# Reviewing a minibinder for a Comamonadaceae competence regulator

A tryptophan marks one end of the site examined here, on the regulator of competence-specific genes from Comamonadaceae. Beside it lie helical leucines, prolines and a methionine, bordered by histidines and arginines. The structures and binding effects described below all come from computation, and none should be taken as a laboratory result.

The target, possibly one domain of the full protein: MTPPPASLPGLDPLARHMLARAGIHSLQELRALGSVEAYVRAQAANVHVGLPLLWSLEAVLTGQPWRQVEREHRARLLRALACTPRQACARTSKTIAARA

The starting minibinder, 85 residues long: SLSPREARRVLRELRRILRRYEEGKISEEEARRLFARIARAMRDADEFMFLAFEAAFEVDDEALRRRLGRILYEVFQAVKAERAA

Predicted starting complex, target first:
Amino acid sequence: MTPPPASLPGLDPLARHMLARAGIHSLQELRALGSVEAYVRAQAANVHVGLPLLWSLEAVLTGQPWRQVEREHRARLLRALACTPRQACARTSKTIAARA
Amino acid sequence: SLSPREARRVLRELRRILRRYEEGKISEEEARRLFARIARAMRDADEFMFLAFEAAFEVDDEALRRRLGRILYEVFQAVKAERAA
């Protein structure tokens, strides 16, 4: 019996599923993208993805508790999210939760 | 897809079940049955998963949050498998 190794240790199984739908399967890939870009891809690949996922992704990458991320880094992360080019270019959609 | 009103109602129900489990008022088996009933009532199992994640995120105890996440994910997977059959 050889269970596969966890590709995204430190993430809730629900969060891992959301990332997998966005094509993100490993910690190395998550590190290369960063929390904000990974979150944007998860939003595009899933019907409804809330900010708790963003806090969880940053928490895994920095080794901080997610409550600390939300408390101390919320403004920085939301600013980075608002400035992400993928959001601005192809869709001009106001609806964050609409697609599967 | 759920209306915002229905999503709030489902989220409240999920939170109630999570709290009862956290308080020891229901067993893991009973919690799984209640979560599954909610998931089966929803048109889209993915919507259950998203609301379940949001509800579980509010649990401060890390060990409990991980256990609840496993329970909820397994319920999601079971319902998804039922619909694919």

The binder faces the target with its third and fourth helices and the loop between them. Each candidate is compared with the baseline, the best design up to that point.

## Trp53, Glu65 and Thr76

The first candidate has tryptophan in place of Phe53, glutamate in place of Arg65 and threonine in place of Phe76. The binder's Phe53 sits among target Asp12, Leu14, Ala15, Met18, Pro52 and Leu53, while Arg65 rests on target Trp66 and Phe76 on target His17.

The combination underperforms in silico, and the model cannot place it reliably. Tryptophan may be too large for the pocket, but the three effects cannot be separated.

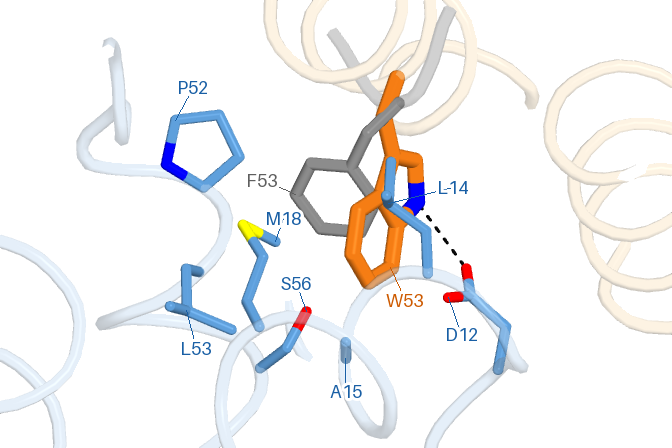
Tryptophan in place of Phe53 near target Leu14, Met18 and Pro52, with the old side chain gray, the new one orange and target residues blue. In every panel, a dashed line is a polar contact in that particular model; the description keeps to bonds found in a majority of the models.

## Leu50 and Leu57

Leucines go in place of Phe50 and Phe57 on the binder's third helix. The first ring lies against target Met18, Asn46, Val47 and His48, the second against target Pro52, Trp55 and Trp66.

The pair is predicted to be damaging. No dependable binding arrangement emerges, so either leucine, or both, could be responsible.

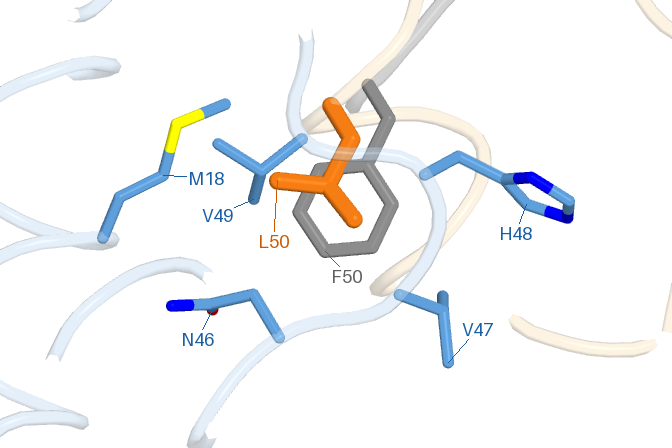
Leucine in place of Phe50, with target Met18, Val47 and His48.

## Tyr49 and Met60

This candidate carries tyrosine in place of Met49, which contacts target Leu14, His17 and Met18, and methionine in place of Asp60, a loop residue forming a salt bridge with target Arg67.

It underperforms in silico, with its position on the target uncertain. Methionine cannot keep the charge pairing, and tyrosine may crowd the target helix, though neither is tested alone.

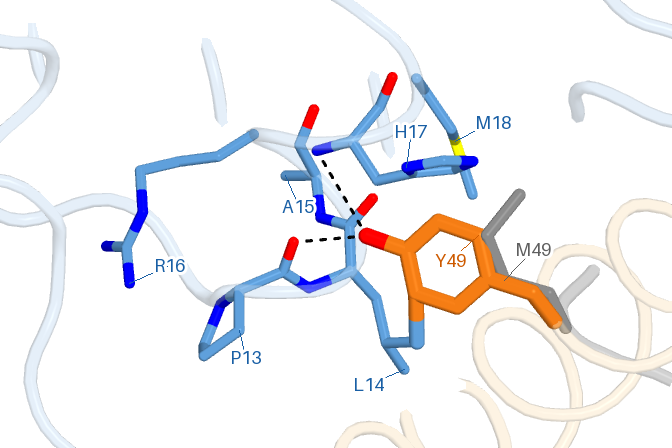
Tyrosine in place of Met49, beside target Leu14, His17 and Met18.

## Glu65

Glutamate in place of Arg65 now appears by itself, on the binder's fourth helix, where the arginine lies against target Trp66.

The prediction is that this replacement is damaging, and again the complex is unresolved. A negative charge may be a poor neighbour for the tryptophan ring and for nearby target Asp12.

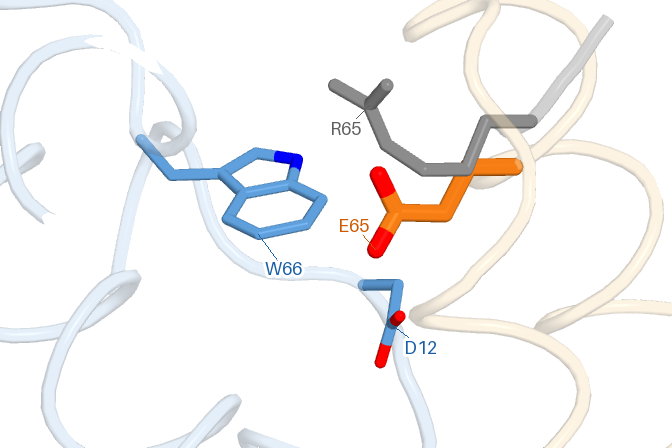
Glutamate in place of Arg65, near target Asp12 and Trp66.

## Ala57

Alanine in place of Phe57 removes the binder ring that meets target Pro52, Trp55 and Trp66.

The replacement is predicted to be tolerated, with no real gain, so the baseline stays. Alanine loses Trp55 but still reaches Pro52 and Trp66, suggesting that a methyl group supplies much of what this design needs here.

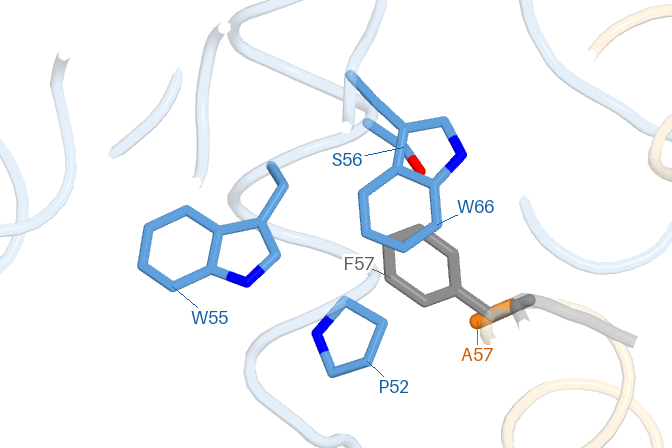
Alanine in place of Phe57, with target Pro52, Trp55 and Trp66.

## Val49

Next comes valine in place of Met49, the third-helix residue lying across target Leu14, His17 and Met18.

This candidate outperforms the baseline by a wide margin in silico and takes over from it. Valine keeps Leu14 and His17 while giving up Met18. Elsewhere, binder Glu47 gains a hydrogen bond to target His48, and binder Glu54 meets target Pro52. A shorter, less flexible side chain probably lets the whole helix seat better.

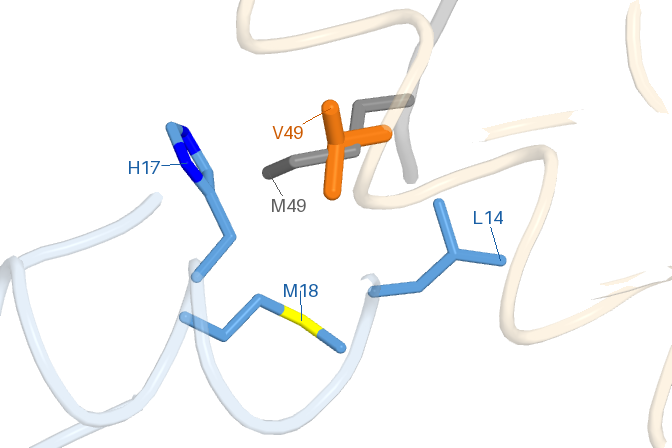
Valine in place of Met49, against target Leu14, His17 and Met18.

## Ile72

Isoleucine in place of Leu72 alters a fourth-helix residue that contacts target Leu14.

In silico, the candidate underperforms. Isoleucine still touches Leu14, and binder Phe57 even gains a backbone hydrogen bond to target Arg67, so the contacts do not account for the loss. Branching closer to the backbone may fit this helix less well.

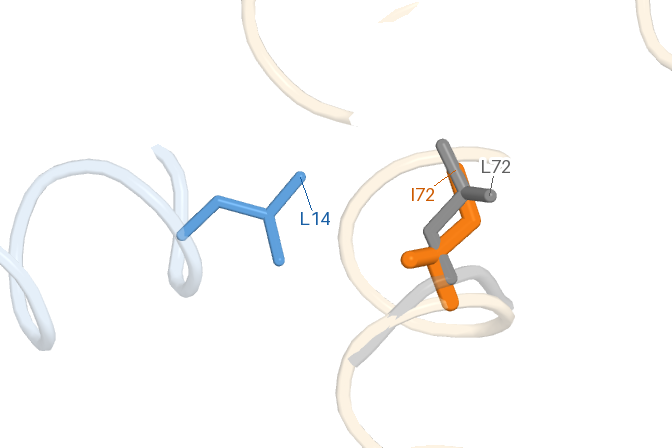
Isoleucine in place of Leu72, next to target Leu14.

## Gly57

Glycine in place of Phe57 removes the entire binder side chain facing target Pro52, Trp55 and Trp66.

This is predicted to be damaging. Glycine only grazes target Trp66 and Arg67, and a new backbone hydrogen bond from binder Glu58 to Arg67 does not compensate. Unlike alanine, glycine offers no methyl group to Pro52, and it may also loosen the end of the helix.

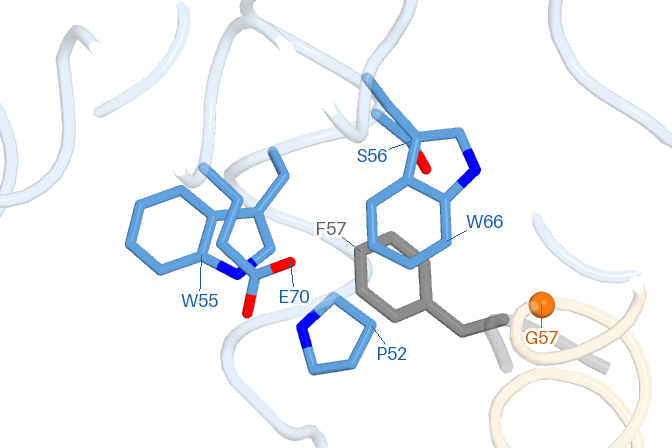
Glycine in place of Phe57, with target Pro52, Trp55 and Trp66.

## Phe51

The candidate has phenylalanine in place of Leu51, a third-helix residue that only brushes target His48.

The replacement is predicted to be advantageous and joins Val49 in the baseline. The new ring has no consistent target contact. Binder Val49 now reaches target Met18, but Phe50 loses target Met18 and Arg21, Glu47 loses its hydrogen bond to target His48, and Lys80 approaches the similarly positive target Arg21. These mixed shifts leave the gain unexplained, although an indirect effect on the helix is possible.

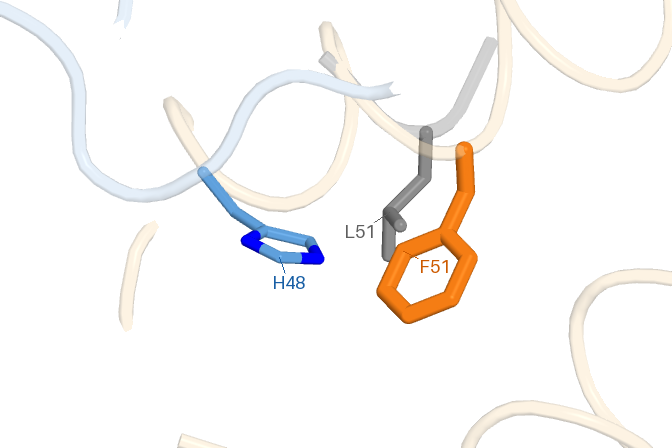
Phenylalanine in place of Leu51, near target His48.

## Asp62 and Lys65

On the fourth helix, aspartate goes in place of Glu62, which has no lasting target contact, and lysine in place of Arg65, which leans on target Trp66.

Together they outperform the baseline in silico, and both are kept. Asp62 remains clear of the target and Lys65 only skims Trp66. Both charges are preserved, but the contacts reveal neither why the pair helps nor which member matters.

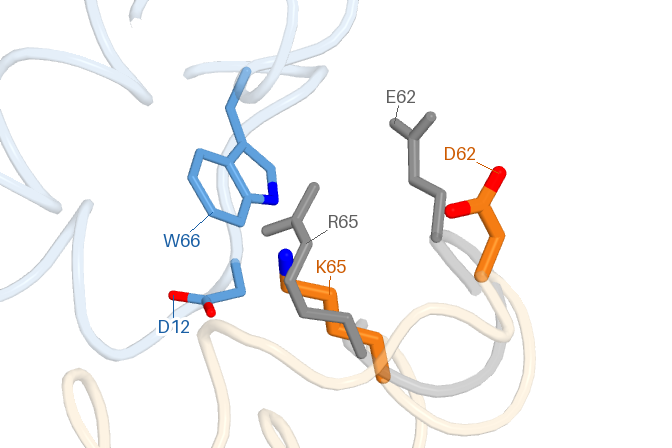
Lysine in place of Arg65 and aspartate in place of Glu62, with target Asp12 and Trp66.

## Arg47, Arg54 and Arg57

Arginines go in place of Glu47, Glu54 and Phe57 along the third helix. These binder residues contact, respectively, target Val47, target Pro52, and the target cluster of Pro52, Trp55 and Trp66.

The set is predicted to be severely damaging. Binder Arg47 hydrogen-bonds to target His48, but Arg54 leaves the surface and Arg57 retains only Pro52 and Trp66. Binder Asp46 also loses its hydrogen bond to target His17. So much added positive charge plausibly suits a site flanked by arginines poorly.

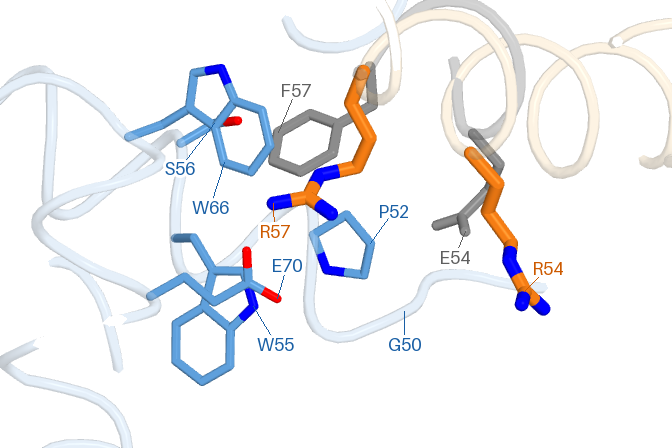
Arginines in place of Phe57 and Glu54, near target Pro52, Trp55 and Trp66.

## Ile72 with Phe51, Asp62 and Lys65 present

Isoleucine in place of Leu72, the binder residue against target Leu14, is tried on the updated baseline.

It underperforms heavily in silico. Its own contact survives, but binder Glu47, Val49 and Ala52 lose target Val47, Met18 and Leu14, respectively. The altered shape seems to disturb the seating of the neighbouring helix.

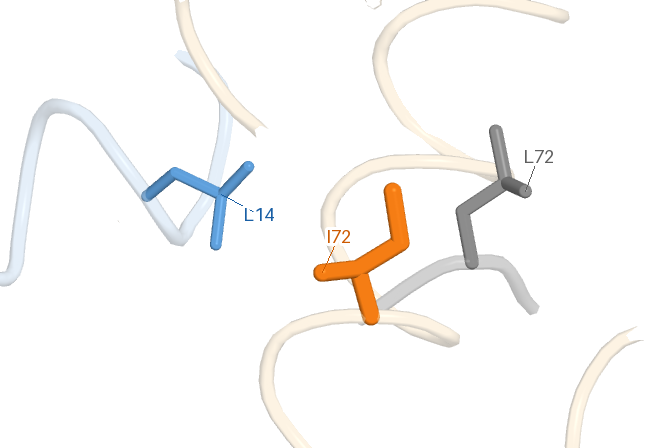
Isoleucine in place of Leu72, beside target Leu14.

## Gly57 with Phe51, Asp62 and Lys65 present

Glycine in place of Phe57 also returns, removing the ring from target Pro52, Trp55 and Trp66.

Here the predicted damage is large. Only a glancing contact with Trp66 remains, and binder Val49 loses target Met18. As before, the likely cost is a bare patch of target together with a more flexible backbone.

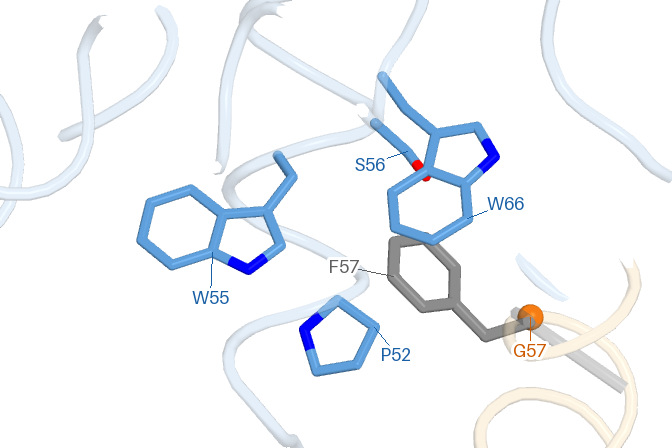
Glycine in place of Phe57, facing target Pro52, Trp55 and Trp66.

## Thr50, Asp54 and Ala69

This candidate combines threonine in place of Phe50, aspartate in place of Glu54 and alanine in place of Gly69. In the baseline, Phe50 contacts target His48 and Val49, Glu54 contacts target Pro52, and Gly69, on the fourth helix, lightly touches target Pro13 and Leu14.

The trio is predicted to be advantageous and becomes the baseline. Thr50 meets target Met18 and hydrogen-bonds to the backbone of target Val47, Asp54 keeps Pro52, and Ala69 reaches target Asp12. Binder Phe51 gains target His48, while binder Val49 loses Met18. Threonine may suit a spot where a nonpolar surface adjoins exposed loop backbone, and alanine may steady its helix, but the credit belongs to the group.

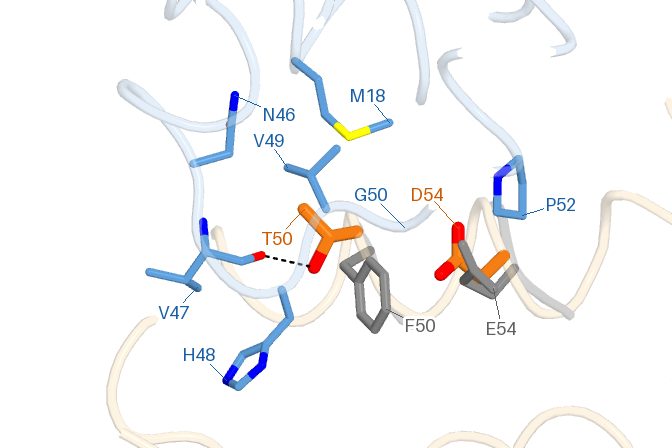
Threonine in place of Phe50 and aspartate in place of Glu54, with target Met18, Val47, His48 and Pro52.

## Tyr51, Asn54 and Ile65

The replacements are tyrosine in place of Phe51, asparagine in place of Asp54 and isoleucine in place of Lys65. The old residues contact target His48, Pro52 and, faintly, Trp66, in that order.

The set is predicted to be tolerated without improving matters, and is not adopted. Tyr51 keeps His48, Ile65 brushes target Trp66 and Arg67, and Asn54 hydrogen-bonds to the backbone of target His48 and Gly50. The binder loop gains backbone hydrogen bonds to Arg67, but Thr50 loses its hydrogen bond and Phe57 loses target Trp55. Gains and losses appear to cancel.

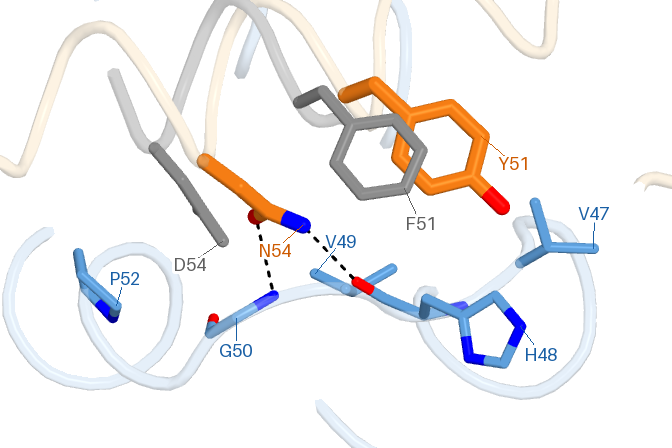
Asparagine in place of Asp54 and tyrosine in place of Phe51, near target His48, Gly50 and Pro52.

## Asn1 and Leu53

Asparagine in place of Ser1 changes the binder's terminus, which grazes target His48. Leucine in place of Phe53 changes the residue enclosed by target Asp12, Leu14, Ala15, Met18, Pro52 and Leu53.

The candidate underperforms in silico. Asn1 makes only passing contact with target Val47. The new leucine gives up Asp12, Ala15 and Pro52, and binder Phe57 loses target Trp55, pointing to an underfilled pocket.

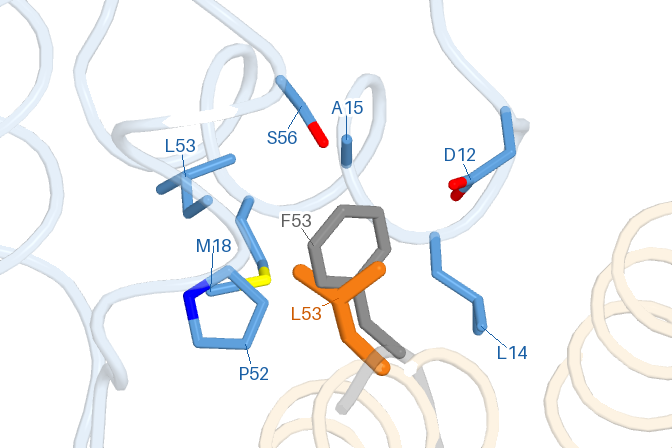
Leucine in place of Phe53, among target Leu14, Ala15, Met18 and Pro52.

## Leu53

Leucine in place of Phe53 is now the only replacement, in the same pocket between target Leu14 and Pro52.

Alone, it is also predicted to be damaging. It again reaches just target Leu14, Met18 and Leu53, while binder Thr50 shifts its hydrogen bond to the backbone of target His48. The terminal change is therefore unnecessary for a loss, and leucine probably cannot span the pocket as the ring does.

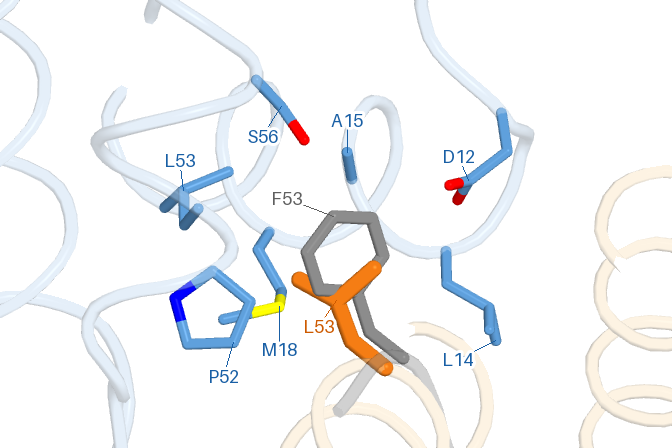
Leucine in place of Phe53, with target Asp12, Leu14, Met18, Pro52 and Leu53.

## His51 and Glu60

Histidine goes in place of Phe51, which rests on target His48, and glutamate in place of Asp60, the partner of target Arg67.

In silico, the candidate is about level with the baseline, which stands. Both interactions persist, suggesting that a different ring and a longer acid can do the same jobs.

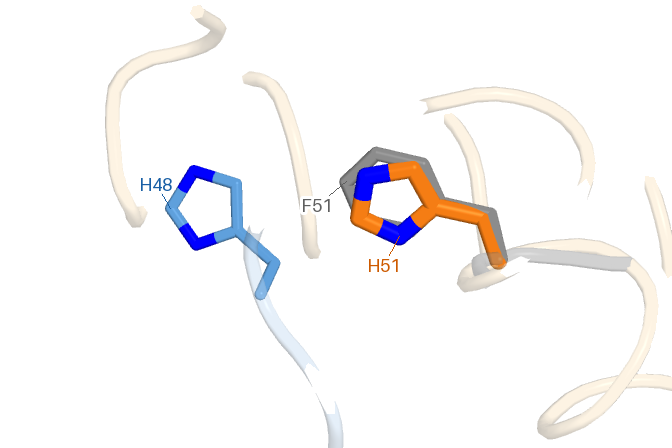
Histidine in place of Phe51, next to target His48.

## The resulting design

The best design is the candidate that introduces Thr50, Asp54 and Ala69, and it also carries Val49, Phe51, Asp62 and Lys65. It far outperforms the starting binder in silico, with a confidently modelled interface.

Its sequence: SLSPREARRVLRELRRILRRYEEGKISEEEARRLFARIARAMRDADEFVTFAFDAAFEVDDDALKRRLARILYEVFQAVKAERAA

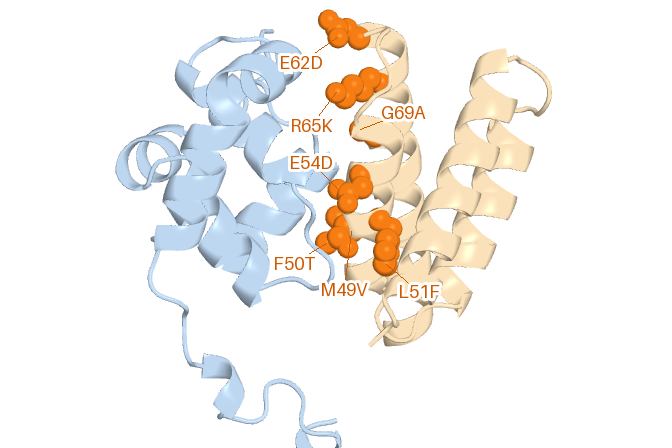
The final complex, with the target pale blue, the binder pale orange and side chains that differ from the start as orange spheres.

## What the predictions favor at this site

The predictions favor a nonpolar core of closely matched shapes. Phenylalanine at binder position 53 fills the pocket between target Leu14, Met18 and Pro52, whereas leucine falls short and tryptophan appears only in an unresolved, poorer combination. Compact valine at 49, against target Leu14 and His17, gives the largest predicted gain from a single replacement. Position 72 prefers leucine to isoleucine. Position 57 needs a side chain against target Pro52 and Trp66: phenylalanine serves, as does alanine in the starting design, but glycine should be avoided. Binder Tyr73 and Phe76 cover target His17, though neither is varied alone.

Around that core, the favored design pairs acidic Asp46 and Asp60 with target Arg21 and Arg67, and sets Thr50 against the backbone of target Val47. Position 51 appears to accept several rings beside target His48. The predictions argue against glutamate at 65 and against loading the third helix with arginines.